Changing a nanobody against a Clan AA aspartic protease

The target is a Clan AA aspartic protease from Acidimicrobiia: MEVEVRLPPSDLDRYHSEGRIIPEPVRATGIIDTAAERTCVSAAIVDRLLLEPTRREDLATASGPRQSGIYYLMLQVGWREGQPPAPIPVTAYDAEVMGAEVLVGLDVLRHGRLVLRGPEGQFELFLPPTARTDP

The starting binder is this nanobody, numbered sequentially rather than by an antibody scheme: EVQLVESGGGLVQAGGSLRLSCAASGSTFSRAIVGWYRQAPGKQRVVVASINSRGYALYSNSVKGRFTISRDNAKNTVYLQMNSLKPEDTAVYYCWLRSPSGKSYWGQGTQVTVSS

Co-folded model of the target and the binder:
């Protein structure tokens, strides 16, 4: 599914005050993962927004421990019925996402409703206008 | 502490090219965001380009397609290749570094003058 990632308002304000370039929001491919507790983004998303991590954490991976950045960002996941939700704040880590650029986890999904569209074999996610996530 | 030293400025005719360099002291360069700002007489200092630790670059609209920022982490150096220069590019160009701790450091500037 298509998602959009953008700077949170706090970073926008800071970038403006520092005279920095304001990056365009990033359109990306997303997958829904009901088994994932936290949303993650590819390094390419972090790079395109020039995001700065709020902190770093060591994460266990199949190839051994890896230090990952933890990022505060805005995520927009849309549904098809012509009323896209507002972007929501997400605390995400960077990681490789198989077959996509954003993995949407339970930190986002628990605030919404998933509908399987059987003929298309697709999910639609509906979020309230003011959904928020915490790490 | 980080010190930044710019070089490569000068006088050039419109349509010409220059390459700016900025050498950084200290151990934080490879993890830092670095970039170039410029200040024309009587104007505010504005961003030209920035590049993150992995080499991803952003450009202001006024220089996109003409300028290229790059970095060499082994030499602690950031570069700005300026092509197709215009008189409106005339400014003092400042090197900028934002450390992983969030501190900003500035060079002393190098003058670029583009004659018509």

All structures and binding outcomes here are computed predictions, not laboratory measurements.

What happens when the binder takes I33T, L58F and Y59I together? Predicted binding is greatly reduced. In the starting design, Ile33 rests against the target's Glu52, Leu58 lies on its Ile21 and Leu50, and Tyr59 only grazes its Ile21. The variant has no dependable placement on the target. A polar threonine or a bulky phenylalanine could spoil that packing, but the effects cannot be separated.

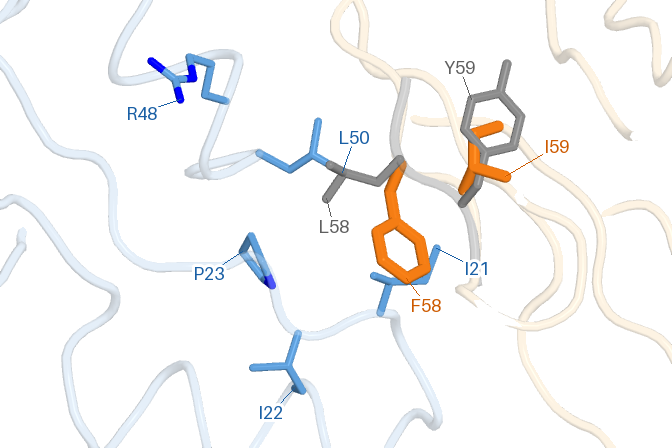
L58F and Y59I overlaid on the earlier pose, with old side chains gray, new ones orange, and target residues, including Ile21 and Leu50, blue. Each close-up shows one of several predicted models, with close polar atoms joined by dashes; the discussion ignores those that don't recur across predictions.

How does the starting design respond to R31E, Y56F and L58I? Predicted binding is improved, and this becomes the working design. In the CDR2 loop, Phe56 lies against the target's Asp47 and Arg48 as tyrosine did, suggesting the hydroxyl is dispensable, and Ile58 still covers its Ile21 and Leu50. Position 31, in CDR1, has no stable contact before or after. The binder's framework residue Val47 gains a backbone-to-backbone hydrogen bond with the target's Gly19, though no single change can be credited.

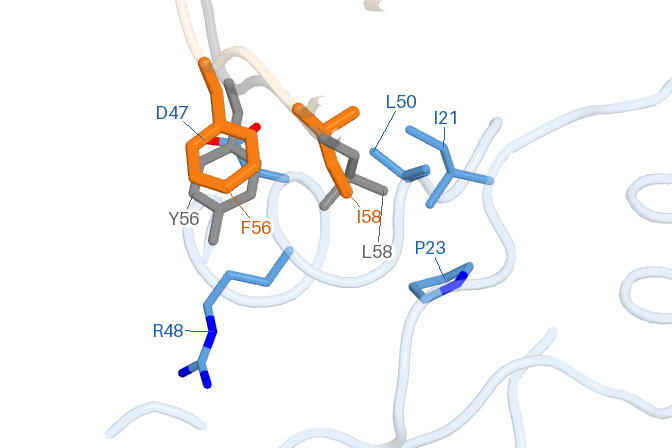
L58I and Y56F beside target residues Ile21, Asp47, Arg48 and Leu50.

Does I51M make a difference? Predicted binding is essentially unchanged, so the working design keeps Ile51. Neither side chain at this CDR2 position holds a contact with the target, which fits the neutral result.

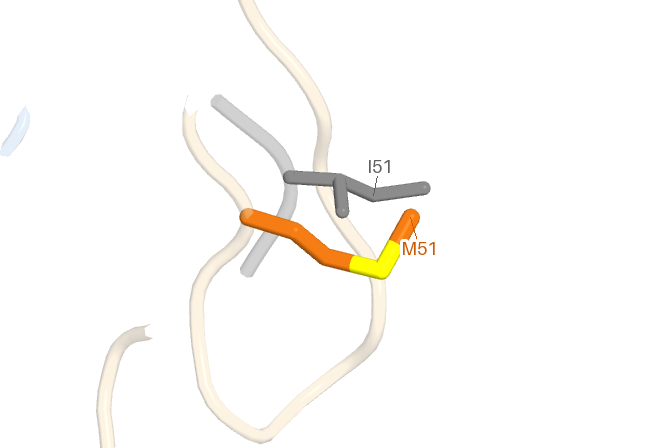
I51M, with no target residue near enough to draw.

What about S50L, one position earlier? This design is far inferior by the score. The binder's Ser50 has no lasting contact with the target, and with leucine there the model cannot settle on a binding position. The larger side chain may not suit its present neighbours, but the contacts do not establish a cause.

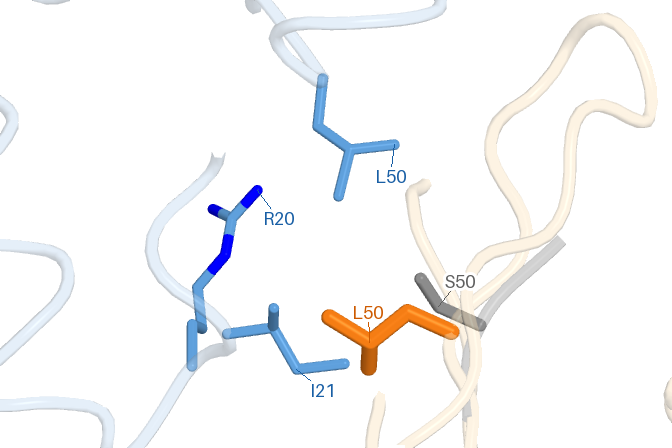
S50L near target residues Arg20, Ile21 and Leu50.

What does F56M do? It sharply reduces predicted binding. The ring of Phe56 lies against Asp47 and Arg48 on a target helix, whereas the methionine variant cannot be placed reliably. Since both tyrosine and phenylalanine make this contact, a flat aromatic surface probably suits the site better than a flexible chain.

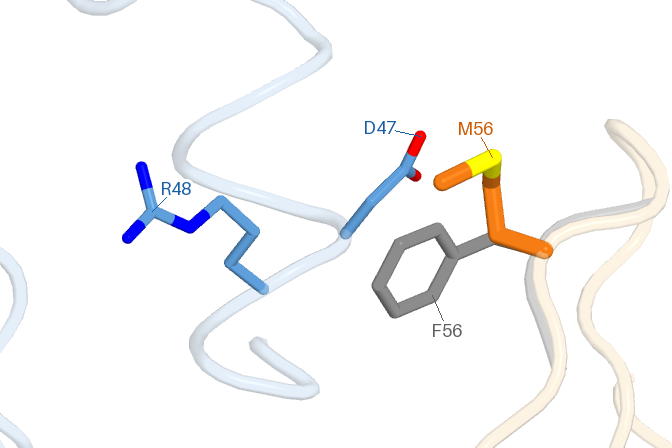
F56M overlaid on the earlier pose, with target residues Asp47 and Arg48.

How do I33L, N52Y and I58S fare together? Predicted binding is much reduced, and the modelled complex becomes uncertain. The changes reshape the side chain touching the target's Glu52, remove the asparagine that hydrogen-bonds to its Asp47, and offer a small polar serine to its hydrophobic Ile21 and Leu50. Any of these could contribute.

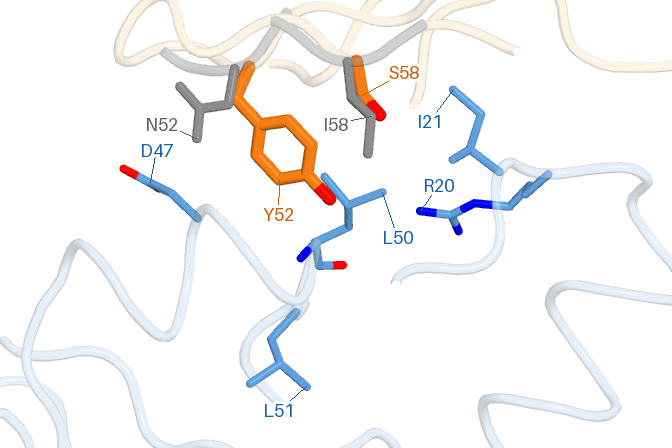
N52Y and I58S with target residues including Ile21, Asp47 and Leu50.

What follows from F56Y, W96D and P100D? The result is far inferior by the score, with no trustworthy pose. In the working design's CDR3 loop, Trp96 leans on the target's Arg20 and Pro100 just brushes its Arg56. Tyrosine at binder position 56 is accommodated in the starting design, so suspicion falls on the aspartates. Asp96 might complement an arginine's charge, but it lacks tryptophan's broad packing surface.

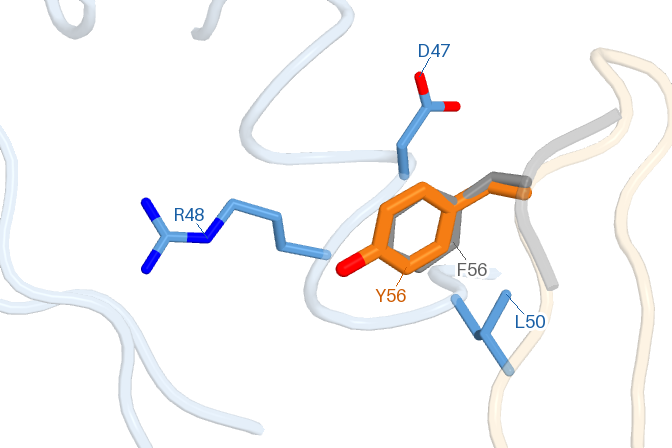
F56Y beside target residues Asp47, Arg48 and Leu50.

What if S50L comes with N52G and S53P? Predicted binding is improved, and all three enter the working design. The binder's new Leu50 packs against the target's Arg20 and Leu50, where serine had no stable contact. Gly52 gives up asparagine's hydrogen bond to the target's Asp47 and, like Pro53, only skims that residue.

The surrounding contacts shift too. The binder's Arg54 trades its salt bridge with Asp47 for packing and a backbone hydrogen bond, Ile33 reaches the target's Leu50, and Val47 loses its hydrogen bond to the target's Gly19 and its packing against Arg20. Since S50L alone is so damaging, flexible glycine and rigid proline may reshape CDR2 in a way that makes room for leucine.

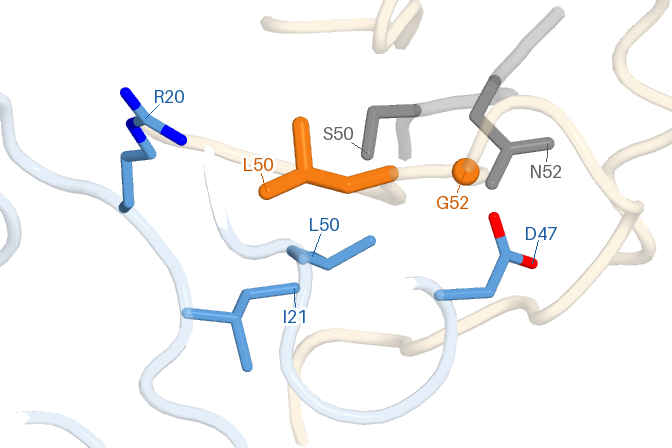
S50L and N52G with target residues Arg20, Ile21, Asp47 and Leu50.

What is the effect of I33V? Predicted binding is greatly reduced. Ile33, in CDR1, now touches both Leu50 and Glu52 of the target, and the valine variant finds no convincing fit. Valine is just one carbon smaller, so isoleucine's extra reach appears to matter.

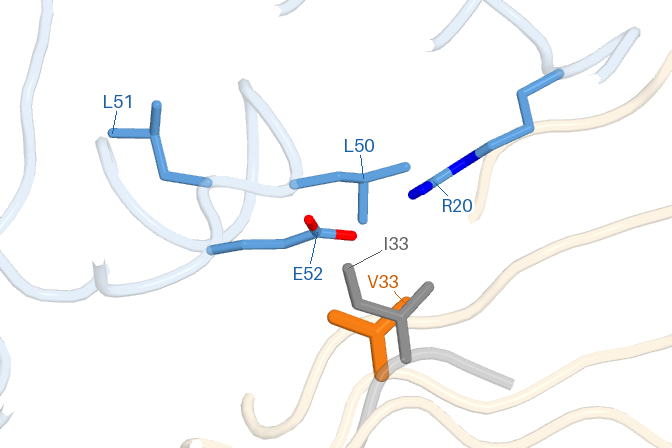
I33V near target residues Arg20, Leu50, Leu51 and Glu52.

Where do G52N, P53H and F56D lead? They give a design far inferior by the score, whose placement is unresolved. Gly52 and Pro53 hardly touch the target but may set the loop's shape. Phe56 packs against the target's Asp47 and Arg48 and has a backbone hydrogen bond with Asp47. An aspartate would remove the ring and put like charges together, a plausible part of the loss.

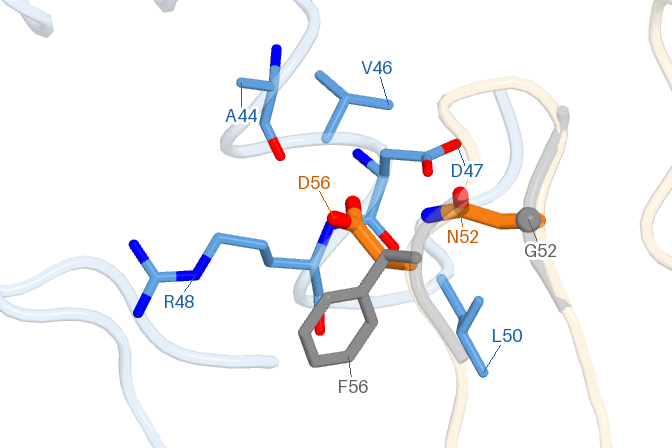
F56D and G52N overlaid on the earlier pose, with target residues including Asp47, Arg48 and Leu50.

How does I33Y compare with the working design? Predicted binding is strongly reduced, and no reliable arrangement emerges. Tyrosine's ring may be too large for the space isoleucine fills against the target's Leu50 and Glu52. Together with the valine result, this suggests a narrow tolerance for size and shape.

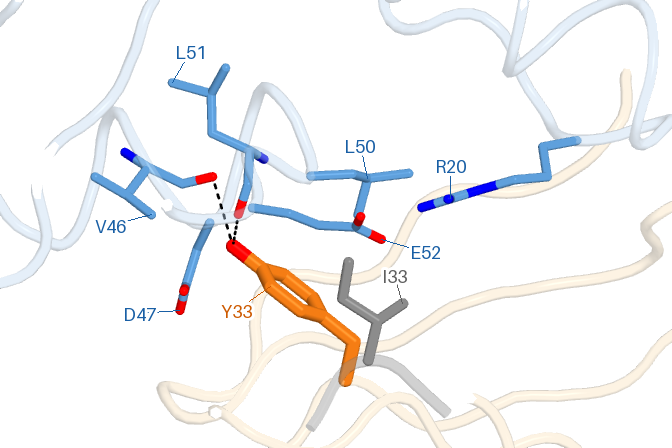
I33Y among target residues including Arg20, Leu50 and Glu52.

What comes of E31R, G55V and R98K? This combination is far inferior by the score. In the current working design, Glu31 forms a salt bridge with the target's Arg56, and Arg31 puts a positive charge beside it instead. Val55 loses glycine's backbone hydrogen bond to the target's Asp47, as do the binder's Arg54 and Phe56, although Arg54 regains its salt bridge. Lys98 keeps arginine's salt bridges to the target's Glu18 and Glu52, so the charge reversal and the disturbed loop are the likelier causes.

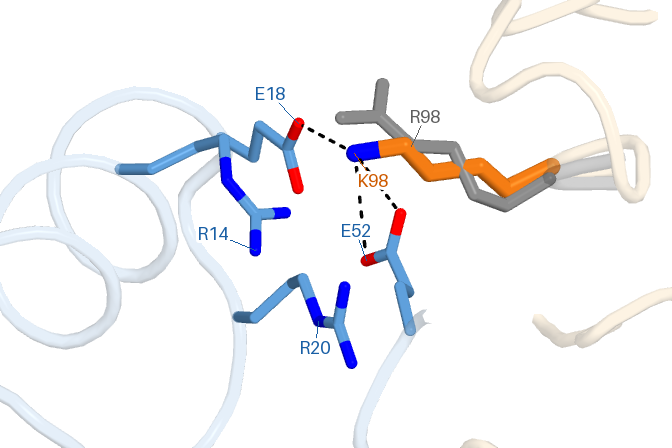
R98K with target residues Arg14, Glu18, Arg20 and Glu52.

And what of E31Y, I33F and L50M? Predicted binding is reduced by a wide margin. Tyr31 loses the salt bridge to the target's Arg56, and Phe33 touches the target's Leu50 but no longer its Glu52. Met50 preserves leucine's packing partners. Binder residues 54 to 56 again lose their backbone hydrogen bonds to the target's Asp47 while the Arg54 salt bridge returns, hinting that this bridge is a poor substitute.

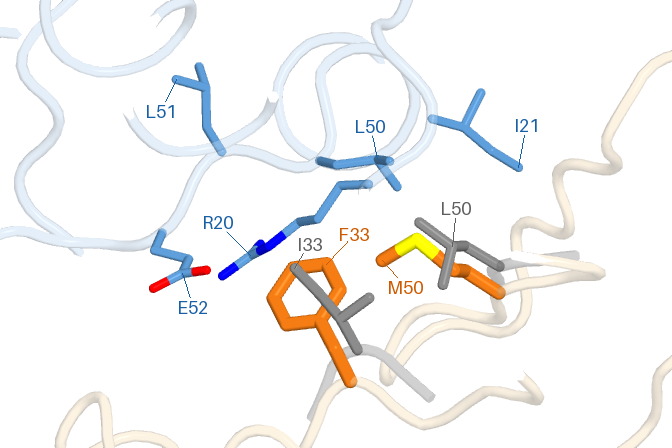
I33F and L50M beside target residues including Arg20, Leu50 and Glu52.

How does the binder take E31K, I33A and L50S? Its predicted binding is greatly reduced, leaving no dependable complex to inspect. Lysine would bring a like charge toward the target's Arg56, while alanine and serine would remove much of the packing against its Arg20, Leu50 and Glu52. Their individual shares are unknown.

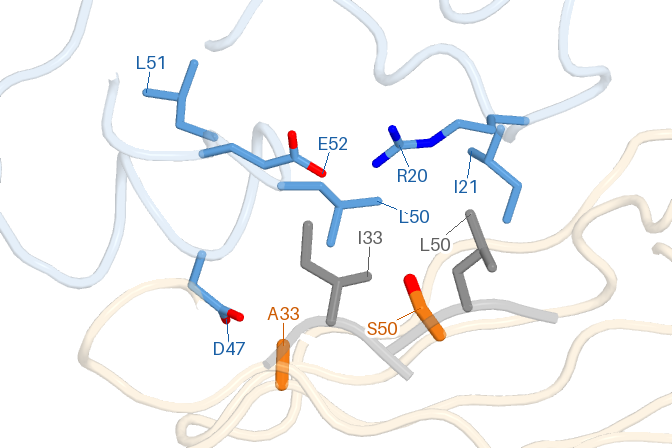
L50S and I33A with target residues including Arg20, Leu50 and Glu52.

What does I51M do in the present working design? It is superior by the score and is carried forward. Methionine, like isoleucine, only grazes the target's Leu50, and the binder's Ile58 loses a contact with the target's Pro23, so the contacts do not explain the gain. The same change is neutral before its neighbours at 50, 52 and 53 are replaced, so its effect evidently depends on context.

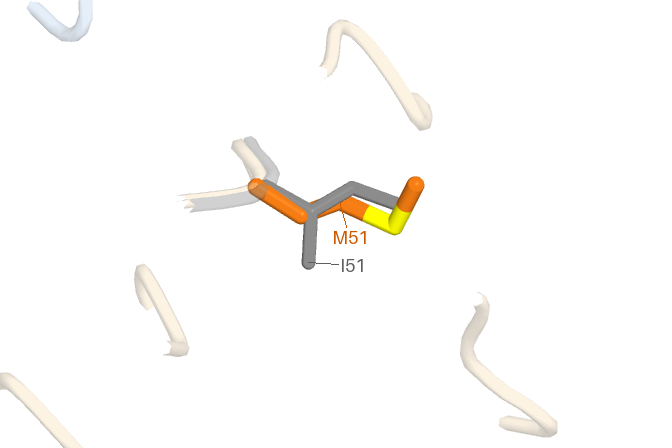
I51M, with no target residue within drawing distance.

What results from I33A, R54E and R98L? Predicted binding is sharply reduced, and the binder's position becomes uncertain. Alanine shortens the side chain that meets the target's Leu50 and Glu52. Arg54 lies against the target's Ala43 and Asp47, where glutamate could be repelled, and Leu98 cannot form arginine's salt bridges with its Glu18 and Glu52. All three are plausible liabilities.

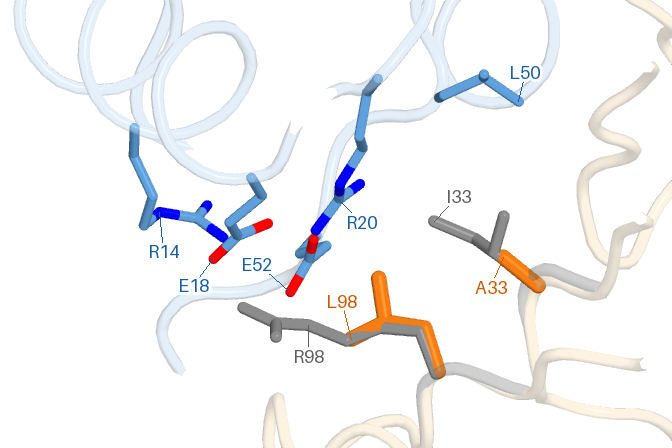
R98L and I33A overlaid on the earlier pose, with target residues including Glu18, Leu50 and Glu52.

How do P53K, R54N and P100K turn out? The design is far inferior by the score and lacks a credible pose. Both binder prolines touch the target only lightly, position 53 at Asp47 and position 100 at the target's own Pro53. Replacing them may loosen their loops, while the shorter Asn54 may lose arginine's packing against the target's Ala43 and Asp47.

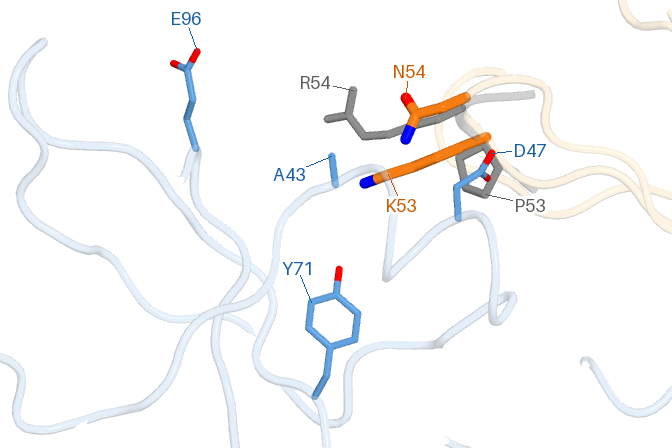
R54N and P53K with target residues Ala43, Asp47, Tyr71 and Glu96.

The best design overall carries R31E, S50L, I51M, N52G, S53P, Y56F and L58I. It is far superior to the start by the score, and its interface is predicted with confidence.

Its sequence is: EVQLVESGGGLVQAGGSLRLSCAASGSTFSEAIVGWYRQAPGKQRVVVALMGPRGFAIYSNSVKGRFTISRDNAKNTVYLQMNSLKPEDTAVYYCWLRSPSGKSYWGQGTQVTVSS

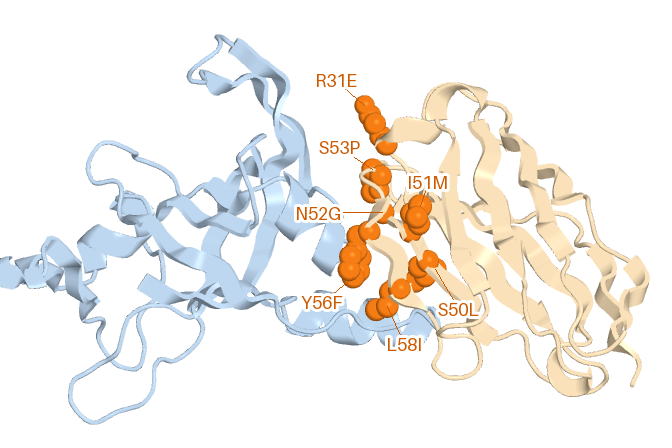
The whole final complex, with the target pale blue, the binder pale orange, and side chains that differ from the start as orange spheres.

For this target, the predictions favor closely fitted aliphatic side chains around its Ile21 and Leu50. The binder's Ile33 meets the target's Leu50 and Glu52, the binder's Leu50 covers the target's Arg20 and Leu50, and Val47 and Ile58 rest on the target's Ile21. Aromatic rings add to this, with Phe56 against the target's Asp47 and Arg48, and Trp96 against its Arg20.

They also favor a CDR2 in which Arg54, Gly55 and Phe56 make backbone hydrogen bonds to the target's Asp47. Leucine at binder position 50 appears in an improved design only alongside Gly52 and Pro53, and Met51 helps in that same setting. Complementary charges complete the modelled interface, with Glu31 facing the target's Arg56 and Arg98 pairing with its Glu18 and Glu52, despite the target's nearby Arg14 and Arg20.

The clearest things to avoid in the binder, from single changes, are valine or tyrosine at 33, methionine at 56, and leucine at 50 without the accompanying loop changes. Combined changes argue less directly against a positive charge at 31, acidic residues at 54, 56 or 96, serine or phenylalanine at 58, an uncharged residue at 98, and replacing the glycines and proline that appear to shape CDR2.